Scientist: The target is a LuxR family transcriptional regulator from Cellulomonas fimi, possibly just one domain of it: MSMLETRETAGTVTEALTRRERVVLGELAEDVTLEEIATRLFVTRNTVKSQVRSVYRKIGVSTRAEAVAWAVAHGIR

The starting nanobody, numbered sequentially along its chain, is: QVQLVESGGGLVQAGGSLRLSCAASGSISSDSEPGWYRQAPGKERELVAAIDSDGELYYADSVKGRFTISRDNAKNTVYLQMNSLKPEDTAVYYCNFMEEDEGDEYVDYTSYWGKGTPVTVSS

Co-folded model of the target and the binder:
Amino acid sequence: MSMLETRETAGTVTEALTRRERVVLGELAEDVTLEEIATRLFVTRNTVKSQVRSVYRKIGVSTRAEAVAWAVAHGIR
Amino acid sequence: QVQLVESGGGLVQAGGSLRLSCAASGSISSDSEPGWYRQAPGKERELVAAIDSDGELYYADSVKGRFTISRDNAKNTVYLQMNSLKPEDTAVYYCNFMEEDEGDEYVDYTSYWGKGTPVTVSS
Repeated sequence: MSMLETRETAGTVTEALTRRERVVLGELAEDVTLEEIATRLFVTRNTVKSQVRSVYRKIGVSTRAEAVAWAVAHGIR
Repeated sequence: QVQLVESGGGLVQAGGSLRLSCAASGSISSDSEPGWYRQAPGKERELVAAIDSDGELYYADSVKGRFTISRDNAKNTVYLQMNSLKPEDTAVYYCNFMEEDEGDEYVDYTSYWGKGTPVTVSS
């Protein structure tokens, strides 16, 4: 069951994600490492890791594959 | 095998308090990240509160200022102090521990879930 059960609230789960978290989630859909994401976003690998962890908790997943599936299902990327 | 045992749920009047406890088996890493989720009938499970491996705290907007998550690493136990309870807080509460899997390129976690403890807040 997705955390986004309705779109009438104009992306309620998207509002729970910060701007940086939404960007990081979009990057996870590509086959890139955390270090590569960090380079692209001009942040440290630890910052990316922290953002990924926060995204996973907020959308209720624990793996990258699940996060990517969630993003696709919800039109992110 | 990791086992999580929740306790402390029950029936409480609106405005009241409950303290949930979740004891993890001794096989869980001290670096694991605990959290509390809740699921009301007919709704999706939602994150309520969490502690990351750096000790930073997260709370859902709906519980900020009323709920406090804490952890006792010596006992492998996480707590949720719930104050000023409202009927909207009625749900089954699940504790969760997330352990980071090994890997240099990706971050995946293994999640362990409790069986849940029901909380009913009467008006």

Colleague: Every structure and outcome here comes from prediction, with no measurement behind it.

Scientist: What does Y109H do in the binder's CDR3?

Colleague: It is computed to be about neutral, so the starting design remains the baseline. Like tyrosine, histidine rests against target Y56 and S62 and shares a backbone hydrogen bond with S62, though it no longer packs against target R53. A smaller ring seems adequate.

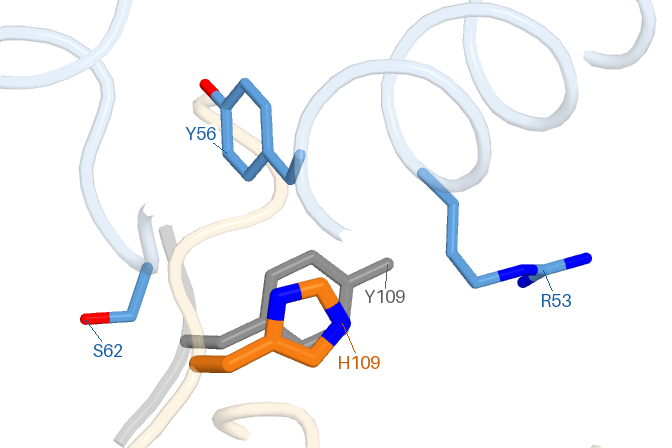
Y109H near target R53, Y56 and S62, with the old side chain gray, the new one orange and target residues blue. Here and below, any dashes link polar atoms that lie close in one sampled model; the description keeps to bonds found in a majority of the models.

Scientist: How about A50Y and Y58M in CDR2, with Y109S and S111D in CDR3?

Colleague: The set is predicted to destabilize the complex and is dropped. The original residues touch target R53, Y56, R57, K58 and S62, but the variant cannot be placed reliably, so its contacts offer no explanation.

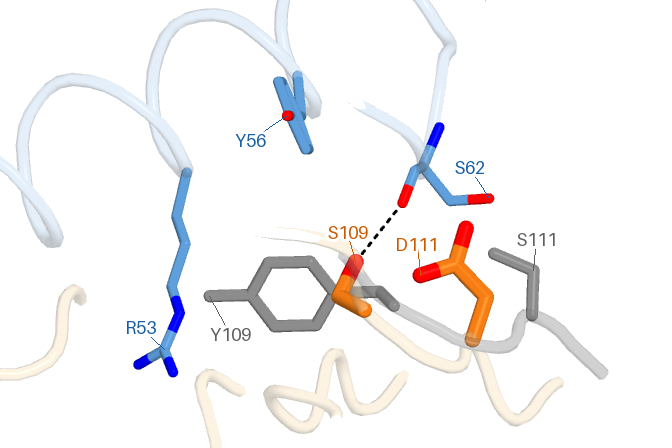
Y109S and S111D with target R53, Y56 and S62.

Scientist: And V107F in CDR3?

Colleague: Predicted stability is essentially unchanged, and valine stays. Phenylalanine keeps the packing against target L34, K49 and V52 and adds R53, but its backbone loses a hydrogen bond to target Y56. The gain and loss may cancel.

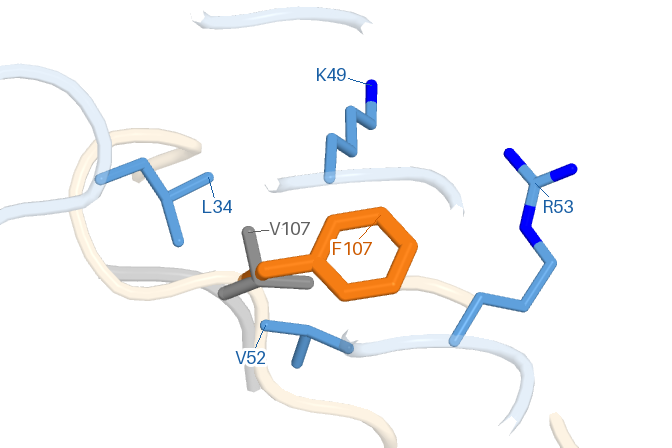
V107F among target L34, K49, V52 and R53.

Scientist: What happens with A50S in CDR2?

Colleague: It is predicted to stabilize the complex greatly and becomes the baseline. Alanine simply rests against target R57, whereas serine hydrogen-bonds to it, a natural pairing of hydroxyl and arginine. In the binder's framework, Y37 now meets that arginine too, and E44 reaches target T9 and V13, so the benefit may extend beyond one bond.

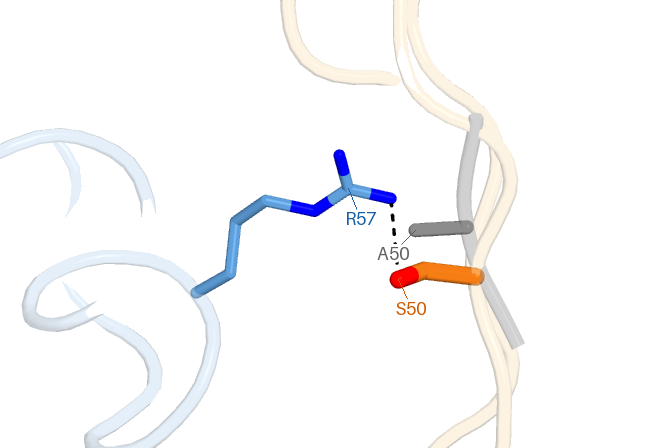
A50S beside target R57.

Scientist: Suppose CDR3 takes E100S, D104Y, E105Q and V107P together.

Colleague: That is computed to be unfavorable, so the baseline stands. Binder position 100 loses its salt bridge to target K49, 107 stops packing against that lysine, and 105 loses its backbone hydrogen bond with target L34. Position 104 only grazes target R45 either way. Any of the losses could contribute.

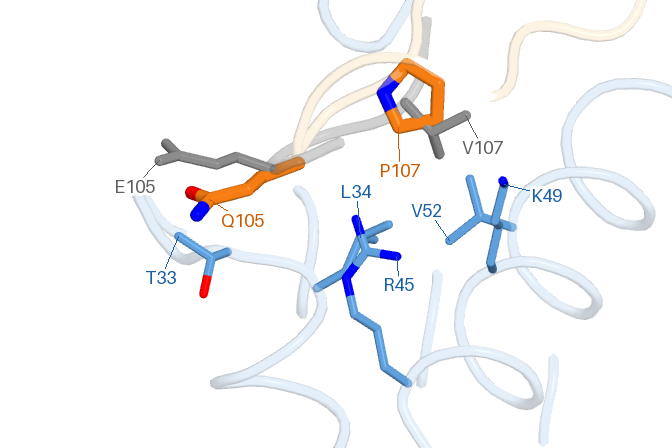
V107P and E105Q with target T33, L34, R45, K49 and V52.

Scientist: What about Y58F in CDR2, plus Y106F, D108E and Y109F in CDR3?

Colleague: Together they are predicted to destabilize the complex, and none is kept. Binder 108 and 109 retain their contacts, but 106 loses its packing and backbone hydrogen bond with target R64, and 58 nearly lets go of target K58. Conservative edits can evidently add up to a cost, though this trial cannot apportion it.

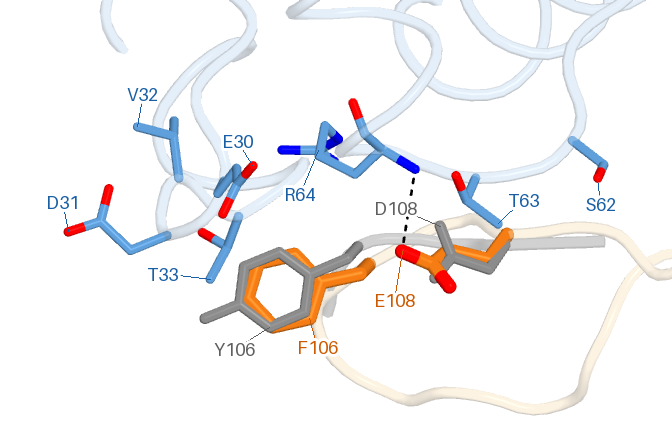
Y106F and D108E with target E30 to T33 and S62 to R64.

Scientist: How does E105Y fare in CDR3?

Colleague: It is computed to be strongly unfavorable and is discarded. Glutamate lies against target T33 and pairs its backbone with that of target L34. Tyrosine spreads over target D31, V32 and T33, with hydrogen bonds to D31 and R64, but the L34 pairing disappears. Binder Y106 and V107 also lose some packing, suggesting that the extra contacts come at the expense of the loop's fit.

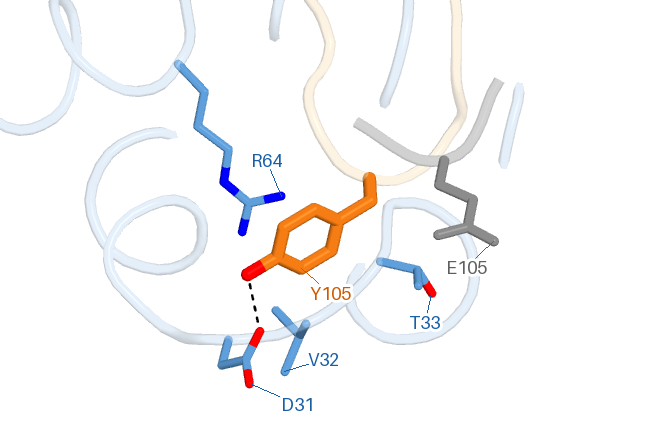
E105Y near target D31, V32, T33 and R64.

Scientist: Take S50M in CDR2 with D104S, E105V and Y109W in CDR3.

Colleague: Those edits are predicted to destabilize the complex severely, leaving the baseline in place. They alter residues that hydrogen-bond to target R57, L34 and S62. No dependable bound arrangement emerges, so I cannot say which interactions fail.

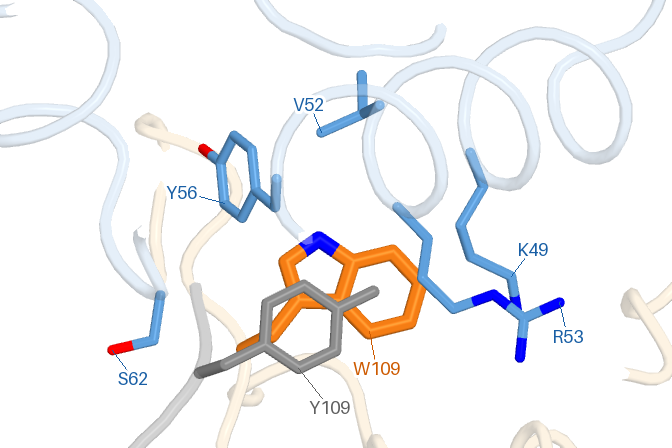
Y109W with target K49, V52, R53, Y56 and S62.

Scientist: What does E105H do alone?

Colleague: It is computed to be unfavorable, so glutamate stays. Histidine only brushes target L34, losing the backbone bond there and the packing against target T33. As with tyrosine, binder V107 also comes away from target K49. Glutamine lost the same bond in its combined trial, so glutamate may help hold this backbone in position.

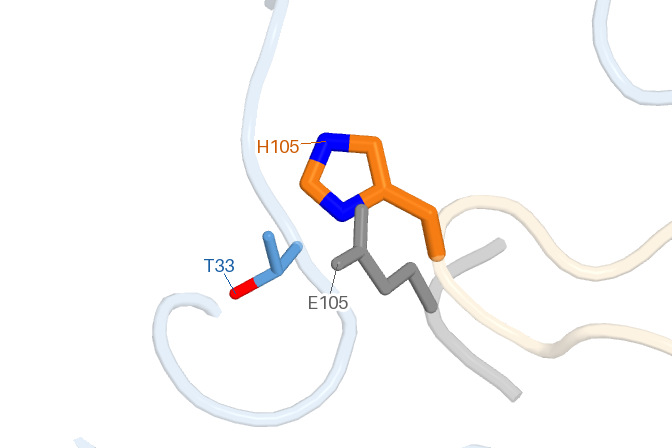
E105H beside target T33.

Scientist: And Y109T, further along CDR3?

Colleague: Threonine is predicted to destabilize the complex substantially and is rejected. It keeps the contact with target Y56 and the backbone pairing with target S62, even adding a hydrogen bond there. However, it stops packing against target R53 and S62. The extra bond apparently cannot replace the surface a ring covers.

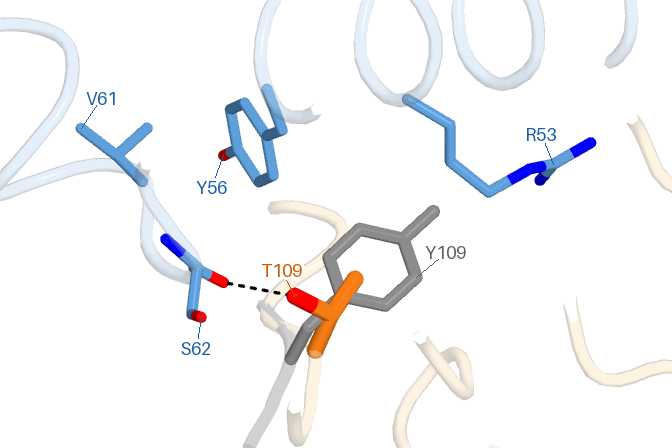
Y109T near target R53, Y56, V61 and S62.

Scientist: What if Y109T comes with P34E in CDR1, D52A in CDR2 and D104V in CDR3?

Colleague: The combination is computed to be highly unfavorable and is set aside. In the baseline, the backbone of binder P34 hydrogen-bonds to target R57, while binder D52 and D104 make only glancing contacts. The variant's placement is too uncertain to interpret, though Y109T is already costly alone.

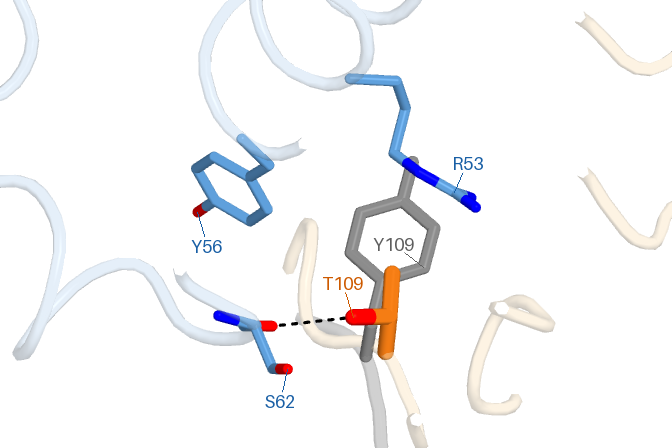
Y109T from the combined trial, with target R53, Y56 and S62.

Scientist: How does Y109V compare with the baseline?

Colleague: Valine is computed to be unfavorable, so tyrosine remains. It touches the same target residues, R53, Y56 and S62, and keeps the backbone bond, so the local contacts don't explain the result. Farther away, binder E44 loses target T9, V13 and H74. With histidine tolerated and both threonine and valine costly, I infer that a flat ring suits position 109 better than a short, branched side chain.

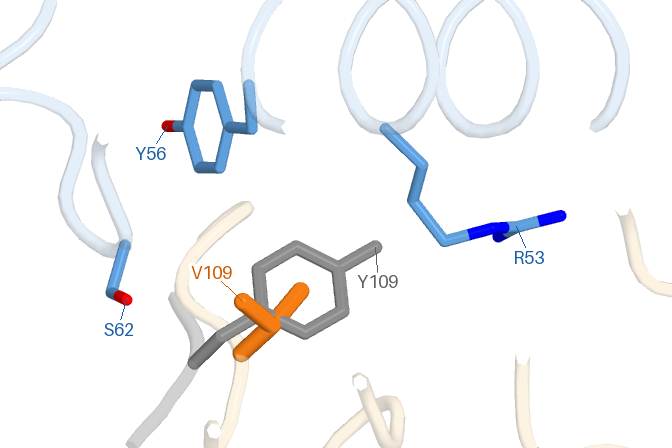
Y109V near target R53, Y56 and S62.

Scientist: Back in CDR2, what about S50Y?

Colleague: It is predicted to leave stability about the same, and serine is retained. Tyrosine packs against target R57 in place of the hydrogen bond, while binder Y37 gains contact with target G60. An aromatic face can sit well against arginine, so packing may substitute for the bond.

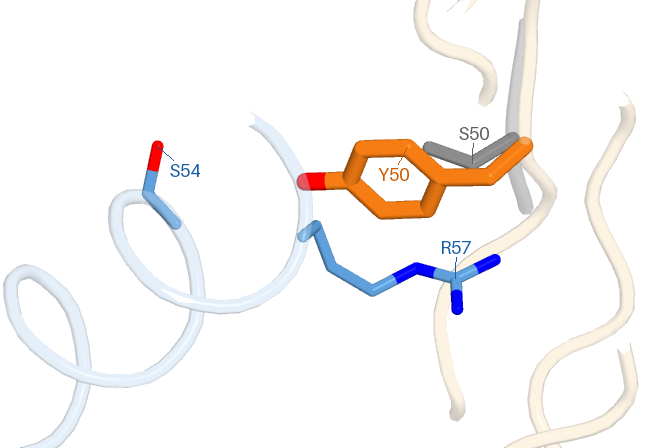
S50Y with target S54 and R57.

Scientist: What comes of D108I in CDR3?

Colleague: It is predicted to destabilize the complex sharply, and the baseline holds. Aspartate sits against target T63 and hydrogen-bonds to the backbone of target R64. Isoleucine loses both and merely skims target S62. This spot probably needs a hydrogen-bond acceptor, consistent with glutamate preserving both contacts earlier.

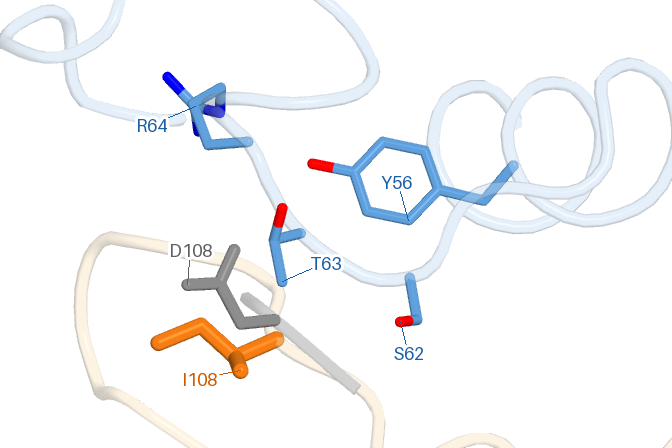
D108I with target Y56, S62, T63 and R64.

Scientist: And M98Q, near the start of CDR3?

Colleague: That edit is computed to be unfavorable and is not adopted. Methionine lies against target R57, and glutamine trades this for a hydrogen bond to the backbone of target V61. Binder E105 also gains a salt bridge to target R45. Nonpolar packing beside the arginine seems worth more, perhaps because polar groups must shed water to pair up.

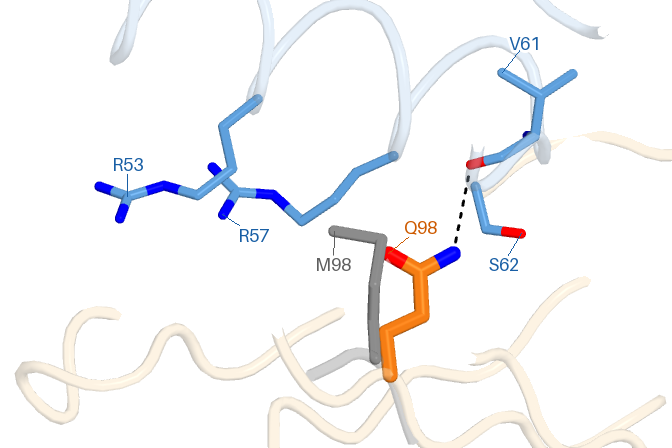
M98Q with target R53, R57, V61 and S62.

Scientist: What does V107L do in that loop?

Colleague: Leucine is predicted to stabilize the complex and joins the baseline. Valine at this stage touches target L34 and K49; leucine also reaches V52 and R53. The backbones of binder 106 and 107 both gain hydrogen bonds to target Y56. Phenylalanine reached the same four residues on the earlier baseline without the Y56 bond, so leucine may fill the space while letting the backbone settle.

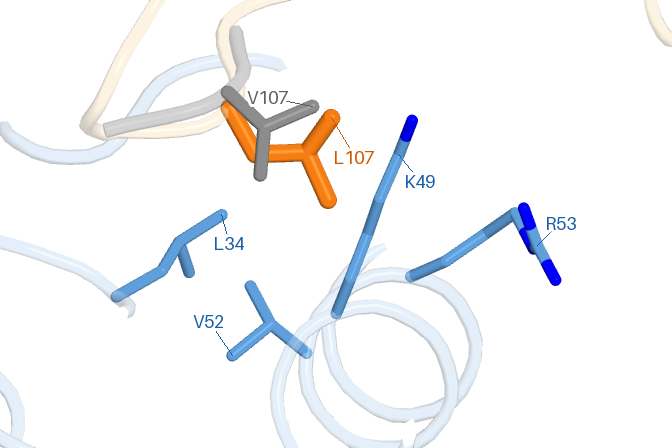
V107L among target L34, K49, V52 and R53.

Scientist: Consider G35A in CDR1, E56S in CDR2, and D101L and S111A in CDR3.

Colleague: The group is computed to be favorable, and all four enter the baseline. Binder A35 gains packing against target R57, which glycine lacked. Binder 56 and 101 still make no persistent contact, and 111 still just grazes target S62. Meanwhile, target R57 exchanges its hydrogen bond with binder S50 for one with binder N96, and binder M98 reaches target S62. A snugger fit around the arginine is plausible, but no single edit can take the credit.

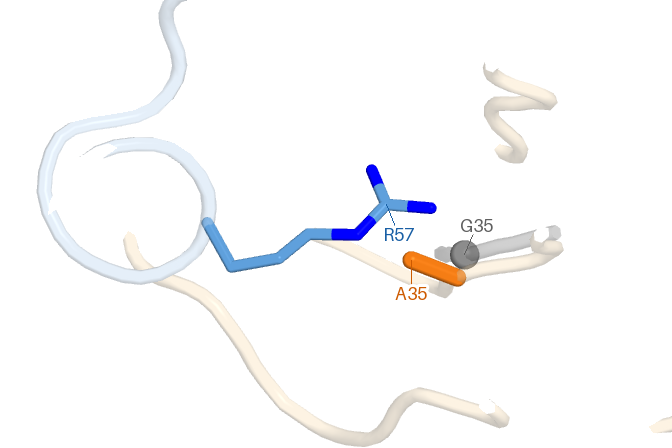
G35A beside target R57.

Scientist: What about N96F at the base of CDR3?

Colleague: It is computed to be very unfavorable, so asparagine stays. Phenylalanine cannot supply the side-chain hydrogen bond to target R57 and finds no lasting contact of its own. Binder M98 also loses target S62. A compact polar residue appears to suit this position.

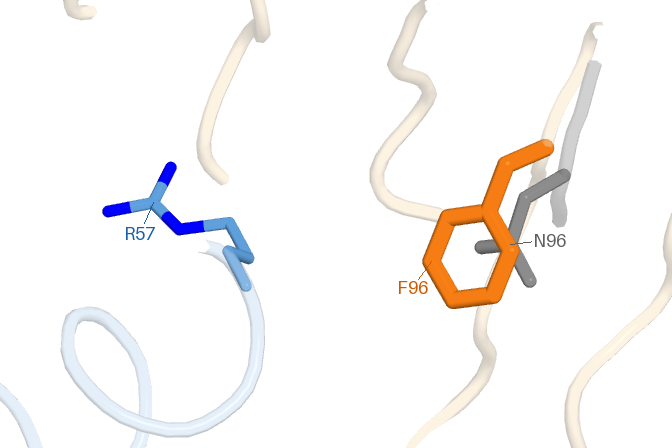
N96F beside target R57.

Scientist: Which design comes out best overall?

Colleague: The one carrying G35A, A50S, E56S, D101L, V107L and S111A. Together these are predicted to stabilize the complex greatly relative to the start, with a confidently modelled interface. Its sequence is: QVQLVESGGGLVQAGGSLRLSCAASGSISSDSEPAWYRQAPGKERELVASIDSDGSLYYADSVKGRFTISRDNAKNTVYLQMNSLKPEDTAVYYCNFMEELEGDEYLDYTAYWGKGTPVTVSS

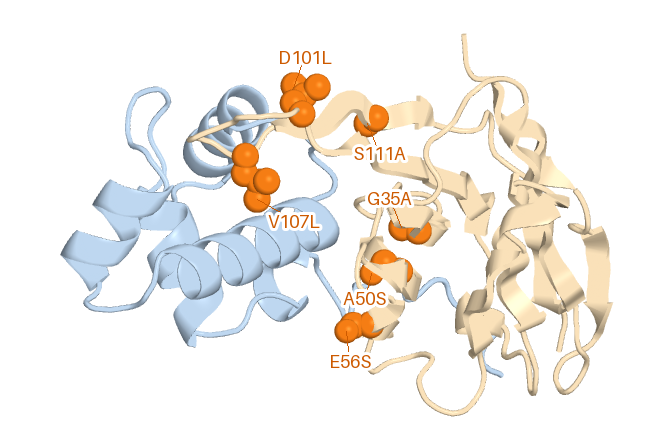
The whole final complex, with the target pale blue, the binder pale orange and side chains that differ from the start as orange spheres.

Scientist: So what does this target want from a binder?

Colleague: The predictions favor a closely fitted CDR3 from 105 to 109, with backbone hydrogen bonds to target L34, Y56, S62 and R64. On the binder, that means glutamate at 105, leucine filling the space at 107, an acceptor such as aspartate at 108, and a ring at 109. Binder Y106 covers target D31 to T33 and R64, although no trial changes it alone.

They also favor surrounding target R57 with both packing and hydrogen bonds. Binder M98 and N96 supply these, alongside A35 and framework Y37 and L47, with serine or tyrosine acceptable at 50. Acidic binder E33 and E100 complement target R53 and K49.

The edits to avoid, by these predictions, are aromatic residues at binder 105, short branched ones at 109, hydrophobic replacements at 96 or 108, and a polar replacement at 98. An added hydrogen bond tends to be a poor trade when it costs existing packing or backbone pairing.